Q: What chemical problem does this site pose?

A: The target, a peptidase inhibitor I78 family protein from Stenotrophomonas, presents strands and loops in which charged side chains, greasy side chains and exposed backbone lie close together. A binder has to cover the nonpolar parts while finding partners for the polar groups it buries. All structures and outcomes here come from computation, not experiment.

Q: The target sequence is: MTACATPPPGNGNTPPLAAPAEAGDYNCEKADLSEYKGQQSSPELLEQARRKANARHVRVVKPGMAVTMDYRIDRLTVMLDESGRIDSISCG

The starting nanobody, numbered sequentially along its chain, is: EVQLVESGGGLVQAGESLRLSCAASGSVTSDYDMGWYRQPPGKQREGVAAIYSSGRILYAESVKGRFAISKANAKNTVYLQMNSLRPEDTAVYYCKVTQNGINYWGQGTQVTVSS

Computed backbone of the complex, before any changes:
Amino acid sequence: MTACATPPPGNGNTPPLAAPAEAGDYNCEKADLSEYKGQQSSPELLEQARRKANARHVRVVKPGMAVTMDYRIDRLTVMLDESGRIDSISCG
Amino acid sequence: EVQLVESGGGLVQAGESLRLSCAASGSVTSDYDMGWYRQPPGKQREGVAAIYSSGRILYAESVKGRFAISKANAKNTVYLQMNSLRPEDTAVYYCKVTQNGINYWGQGTQVTVSS
């Protein structure tokens, strides 16, 4: 099991009830991402999702990967199944 | 559209256990993800445990082996069993439900662990 090979930890120091100053204009908490569940992941699809959600970063979690449990309103977390399809996608 | 109610918090001594509950109501489908987050005094909200619709379960490293998340699908309720509590577990605990990529948050329940 690898340690989380994550993007750098962001600046998500503020509670999600208010937009954190460190997140700038990125806040992905209100995005409807229902169209992505079940699709085969690809760099192109993930970039599209990032833009639609107004996220700064995308974190991709494959089966068996360790995941940090920090919460960030500027990051999409995309959980993949064993076949590489999107099992879960949400802000955090 | 989705309402969450946390319960089960309280004041306990170090080494004791608590069980938190989070009941979801409203327009809840069968494919939601649910998790517990906490906000210690003066600190940022952090993830504690999550259970995904696929059955995948994640824990923060600081709680592995002490906390257990479980789900009662018939009641749309998620539980967090917290054993071997430590003073550093003191926080407001929040339930989060994610459905269609949208996060819904509860109002929080206070857990205080005295030494």

Does R56G, in the binder's CDR2, make it bind better?

A: No, predicted binding is far worse. Binder Arg56 rests against target Met79, and with glycine no reliable complex emerges. Arginine's long hydrocarbon stem probably supplies nonpolar contact that glycine cannot.

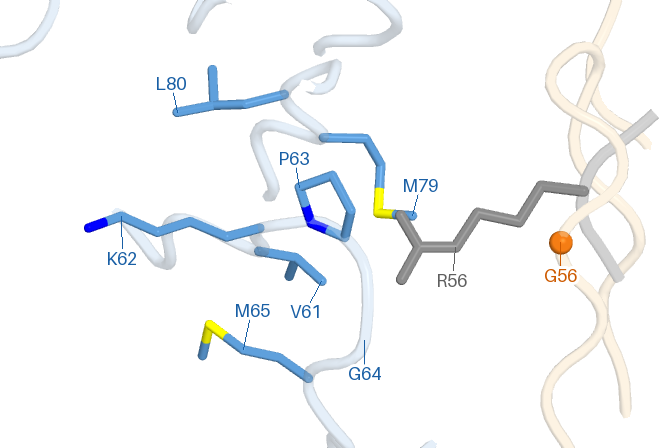
R56G near target Val61, Met79 and Leu80, with the old side chain gray, the new one orange and target residues blue. Dashes in these pictures mark polar contacts in a single prediction; the text follows the consensus of the predictions, so the two can differ.

Q: Briefly, S54D in CDR2 and binding?

A: It impairs predicted binding. Binder Ser54 hydrogen-bonds to target Asp87, whereas aspartate sets one negative charge beside another. Repulsion is the likely cause, and nearby binder Ser53 also loses its bond to target Lys37.

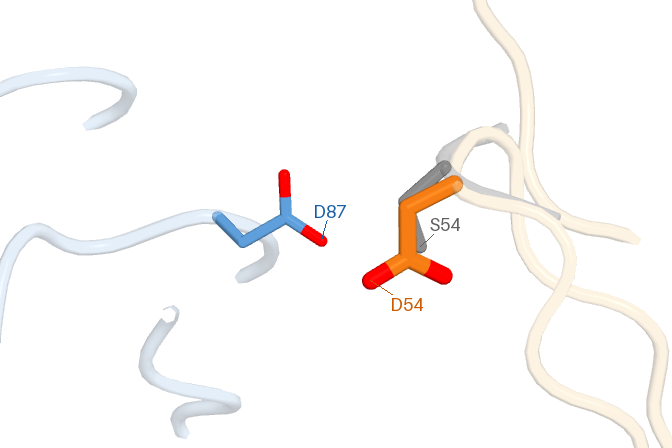
S54D beside target Asp87.

Q: What is the verdict on G101R in CDR3: tighter, looser or the same?

A: Much looser, by prediction. Binder Gly101 lies close to target Ala31, Leu33 and the strand from Ile89 to Cys91. With arginine, the binder cannot be placed dependably, which suggests there is no room for so large a side chain.

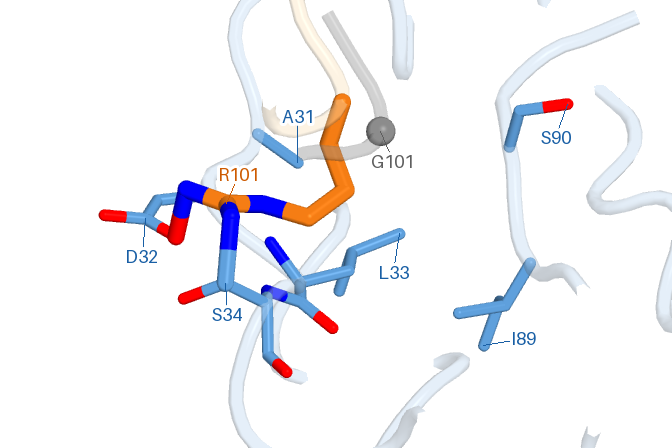
G101R among target Ala31, Leu33, Ile89 and Ser90.

Q: Do K96R, N100W and N103S together, all in CDR3, strengthen binding?

A: Yes, predicted binding goes up. Binder Lys96 only grazed the target, but Arg96 forms a salt bridge with target Glu29 and bonds to the backbone of Cys91. Binder Trp100 keeps the asparagine's backbone bond to target Leu33 and contact with Ser34, while its broad ring also reaches Lys37 and Ile86 through Ile89. Binder Ser103 trades the asparagine's bonds to target Tyr71 and Cys91 for bonds to Glu29.

The binder shifts, its Gly101 pairing with the backbone of target Ile89 while its Ser53 and Ser54 lose their hydrogen bonds. No single replacement can take the credit from this comparison. All three carry forward as the running best.

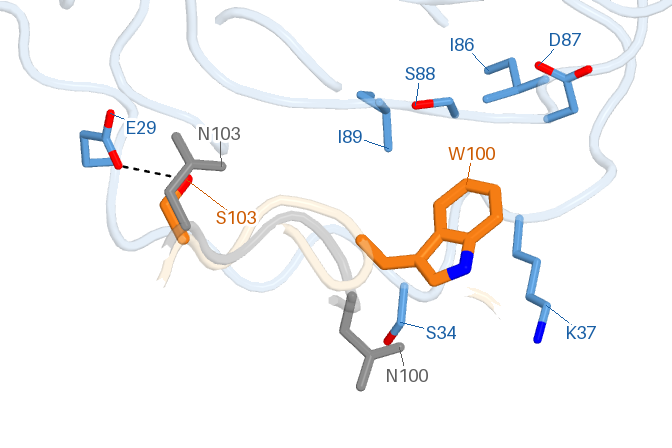
N100W and N103S with target Glu29, Ser34, Lys37 and Ile86 through Ile89.

Q: What does the reversal S103N do to binding?

A: It weakens it in the prediction. Binder Asn103 bonds to the backbone of target Cys91 but gives up serine's bonds to Glu29, and the salt bridge from binder Arg96 goes too. The smaller serine seems to fit better beside this target loop.

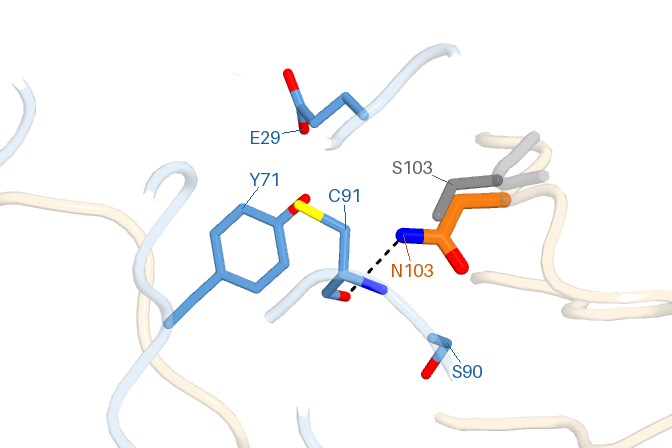
S103N near target Glu29, Tyr71 and Cys91.

Q: Tighter, looser or the same with L58M in CDR2, plus R96K and W100N?

A: Predicted to be looser. Binder Met58 touches target Val67 but loses leucine's contact with Met69. Binder Lys96 still bonds to target Cys91 but lacks the bridge to Glu29, and binder Asn100 gives up the ring's broad coverage. The binder's Ser53 and Ser54 regain their bonds, apparently without making up the difference. The blame cannot be divided here.

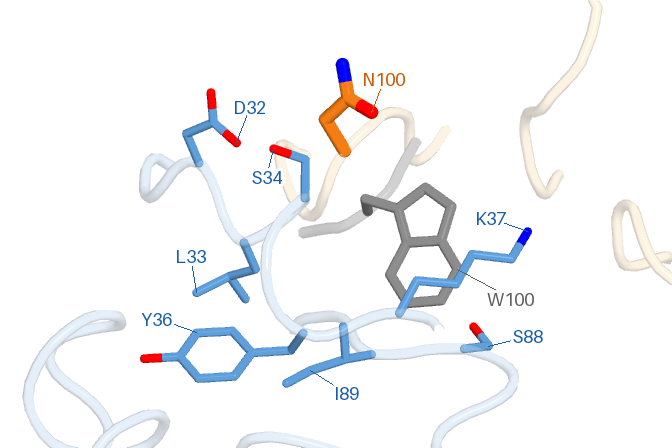
W100N near target Leu33, Ser34, Lys37 and Ile89.

Q: Does R56G help on the present running best?

A: No, computed binding drops sharply. Here binder Arg56 both lies against target Met79 and hydrogen-bonds to the backbone of Leu80. Glycine offers neither a stem nor a polar tip, and again no trustworthy complex results.

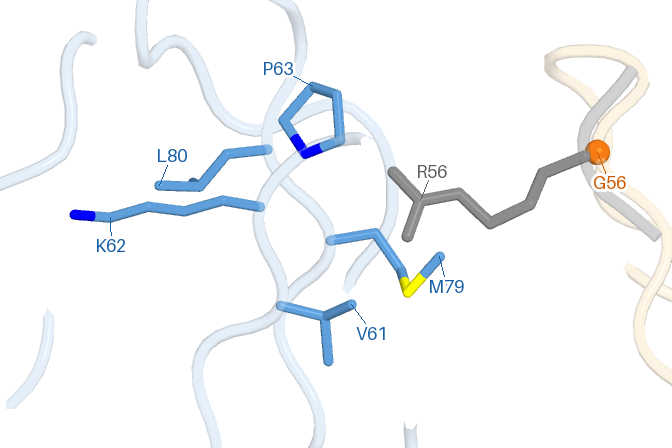
R56G beside target Pro63, Met79 and Leu80.

Q: How do S54Q, R96Y and I102A together affect binding?

A: They severely impair it in the prediction. Binder Ser54 was only brushing target Asp87, but tyrosine removes the charge that binder Arg96 paired with target Glu29, and alanine shortens binder Ile102, which leaned on target Asp32. With no dependable structure for the variant, any of the three could be responsible.

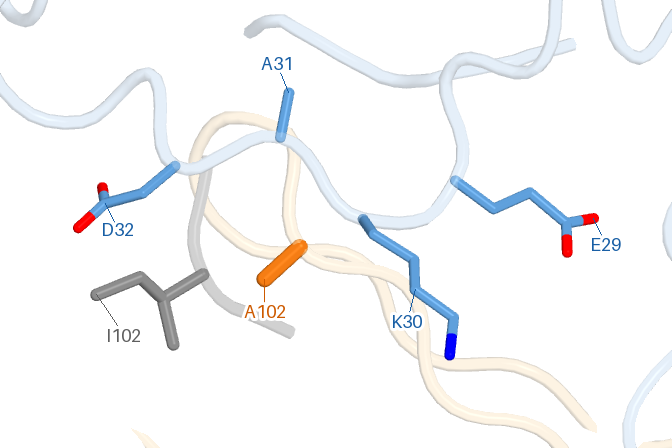
I102A by the target loop from Glu29 to Asp32.

Q: And the verdict on W100I?

A: Far looser, as modelled. Binder Ile100 keeps the contacts with target Leu33 and Ser34 but no longer reaches Lys37 or Ile86 through Ile89. The backbone bond from binder Gly101 to target Ile89 disappears, as does the bridge from binder Arg96 to target Glu29. Being hydrophobic seems insufficient without the ring's size and shape.

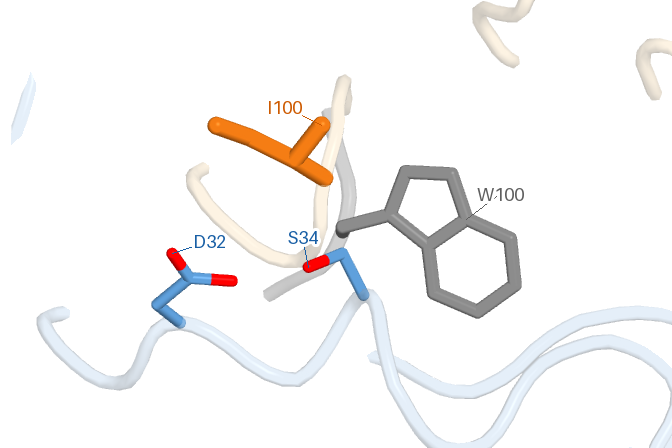
W100I near target Asp32 and Ser34, with the old binder laid onto the new pose.

Q: Do T98S, W100F and S103R, all in CDR3, make it bind better?

A: No, it is expected to bind much worse. Serine drops a methyl from binder Thr98, which touched target Ser90. Phenylalanine shrinks the ring at binder position 100, and arginine adds bulk where binder Ser103 met target Glu29. No reliable arrangement is found, so phenylalanine cannot be judged on its own.

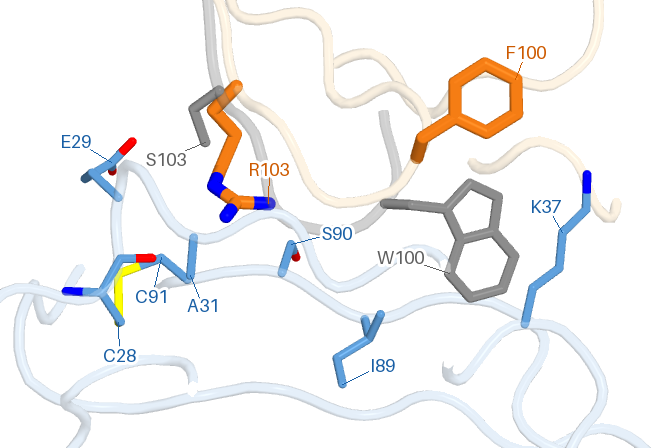
W100F and S103R near target Glu29, Lys37 and Ile89, with the variant laid onto the earlier design's pose.

Q: Briefly, T98N and binding?

A: It improves predicted binding. Binder Asn98 keeps threonine's contact with target Ser90 and adds a hydrogen bond to the backbone of Ile89. An amide is well suited to an exposed strand edge, which plausibly explains the gain. It comes even though binder Arg96 and Ser103 lose side-chain bonds to target Glu29, and binder Arg56 eases away from target Met79. Asn98 joins the running best.

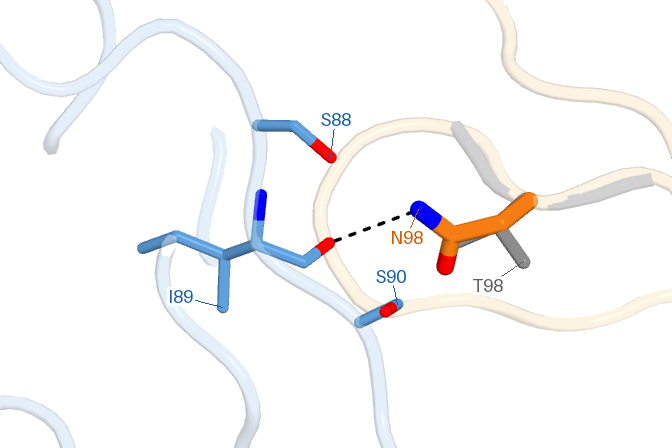
T98N along target Ser88, Ile89 and Ser90, with the old binder laid onto the new pose.

Q: Tighter, looser or the same with D31N in CDR1, R56N and I102L?

A: Looser, by prediction. Neutralizing binder Asp31 removes a salt bridge with target Lys37. Binder Asn56 only skims target Met79, where arginine lay lightly along a wider patch. Binder Leu102 extends isoleucine's contact with target Asp32 to Lys30 and Ala31, yet the combination still loses. The missing charge pair may matter, but it is not isolated.

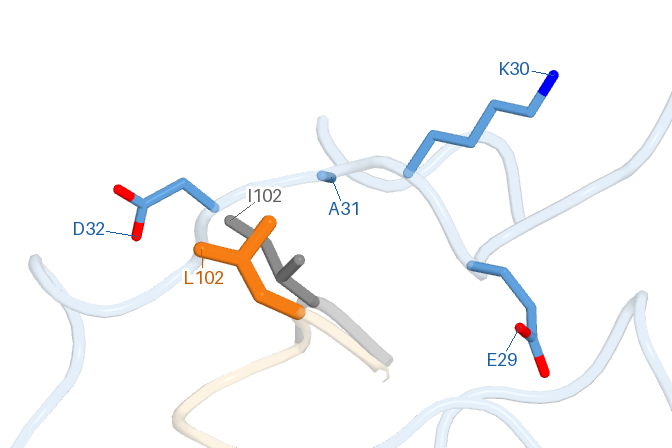
I102L against target Lys30, Ala31 and Asp32.

Q: Does W100T raise binding?

A: No, predicted binding falls. Binder Thr100 holds on to target Leu33 and Ser34 but is too short for the rest of the tryptophan's patch. Restored hydrogen bonds from binder Ser53 and Ser54 apparently do not compensate.

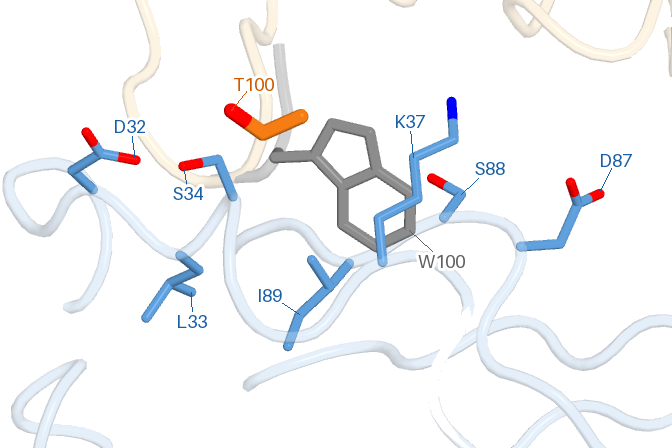
W100T near target Leu33, Ser34, Lys37 and Ile89.

Q: What is the effect of W100N alone?

A: It impairs computed binding. Binder Asn100 keeps the backbone bond to target Leu33 but leaves Lys37 and Ile86 through Ile89 out of reach. As the only replacement, it supports the inference that tryptophan contributed to the earlier three-way gain.

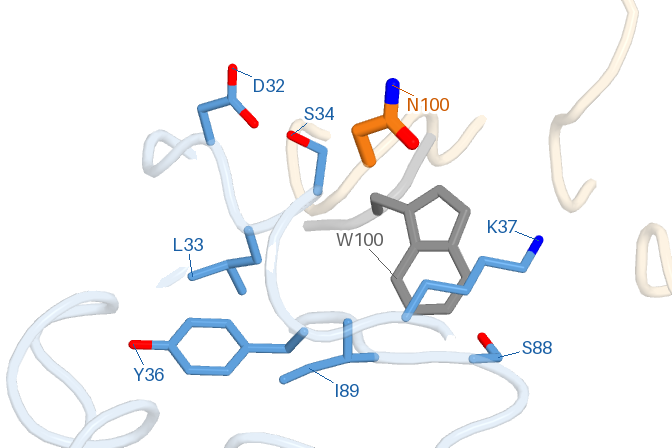
W100N beside target Ser34, Lys37, Ser88 and Ile89.

Q: What is the verdict on Y32N in CDR1?

A: Tighter, as predicted. Neither tyrosine nor asparagine at binder position 32 touches the target consistently, so the contacts do not explain it. An indirect effect on loop shape is possible but speculative. Asn32 is kept in the running best.

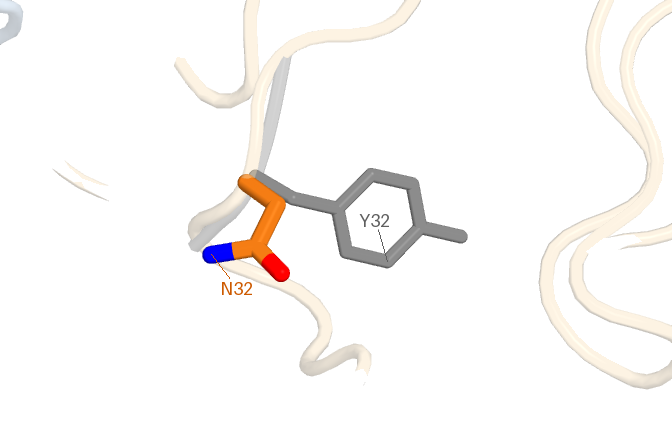
Y32N, with no target residue close enough to be drawn.

Q: With Asn32 in place, does W100N make it bind better?

A: No, it is predicted to bind worse. The ring's contacts vanish again, the binder shifts, and its Gly101 loses the backbone bond to target Ile89. New bonds from binder Asp31 and Ser53 to target Lys37 seem a poor substitute.

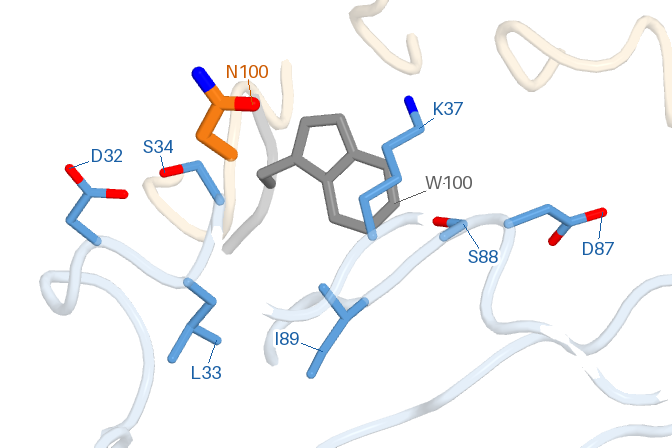
W100N with target Leu33, Lys37, Asp87 and Ile89.

Q: Briefly, W100E and binding?

A: It greatly impairs predicted binding. Binder Glu100 forms a salt bridge with target Lys37, but binder Asp31 loses its own bridge to that lysine, and the ring's coverage of target Ile86 through Ile89 is gone. One charge pair has probably just displaced another, at the cost of a broad contact surface.

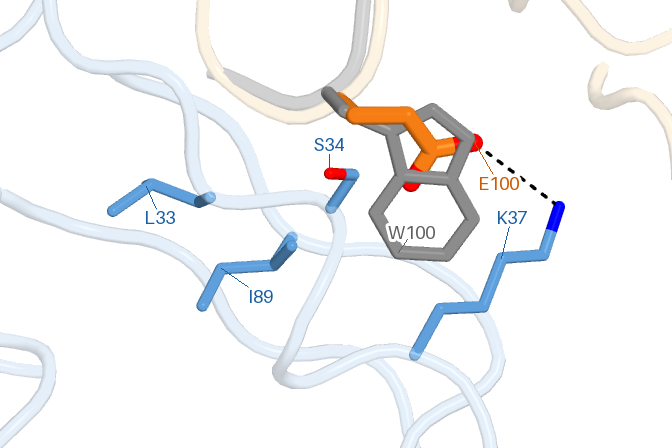
W100E near target Leu33, Ser34, Lys37 and Ile89, with the old binder laid onto the new pose.

Q: Which design comes out best overall?

A: The one carrying Y32N, K96R, T98N, N100W and N103S. Its complex is modelled with confidence, and its predicted binding is far better than the start's.

Its sequence is: EVQLVESGGGLVQAGESLRLSCAASGSVTSDNDMGWYRQPPGKQREGVAAIYSSGRILYAESVKGRFAISKANAKNTVYLQMNSLRPEDTAVYYCRVNQWGISYWGQGTQVTVSS

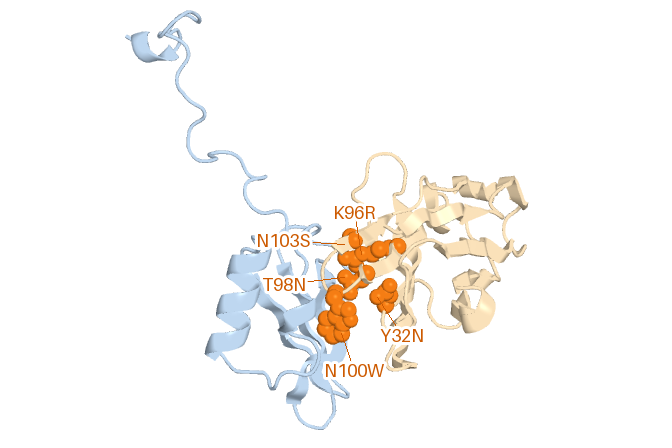
The whole final complex, with the target pale blue, the binder pale orange and side chains that differ from the start as orange spheres.

Q: So what does this target want from a binder?

A: The predictions favor a CDR3 that combines backbone hydrogen bonds with one large ring. Binder Trp100 spans target Ser34, Lys37 and Ile86 through Ile89. Around it they favor glycine at binder position 101 and an amide at 98, both bonding to the target's Ile89 backbone, and a small serine at 103 beside target Glu29. Binder Arg96 bonds to the target's Cys91 backbone, though its benefit is never isolated.

Outside CDR3, they favor the long Arg56 against target Met79 and Leu80, and asparagine at binder position 32 for reasons unclear. The best design also pairs binder Asp31 with target Lys37, covers target Val67 and Met69 with Leu58, and meets target Tyr71 with framework Tyr37 and Trp105.

They disfavor stripping binder position 56 to glycine, putting a bulky arginine at 101, placing an acid at 54 beside target Asp87, and exchanging Trp100 for something smaller, even when that brings new hydrogen bonds or a salt bridge.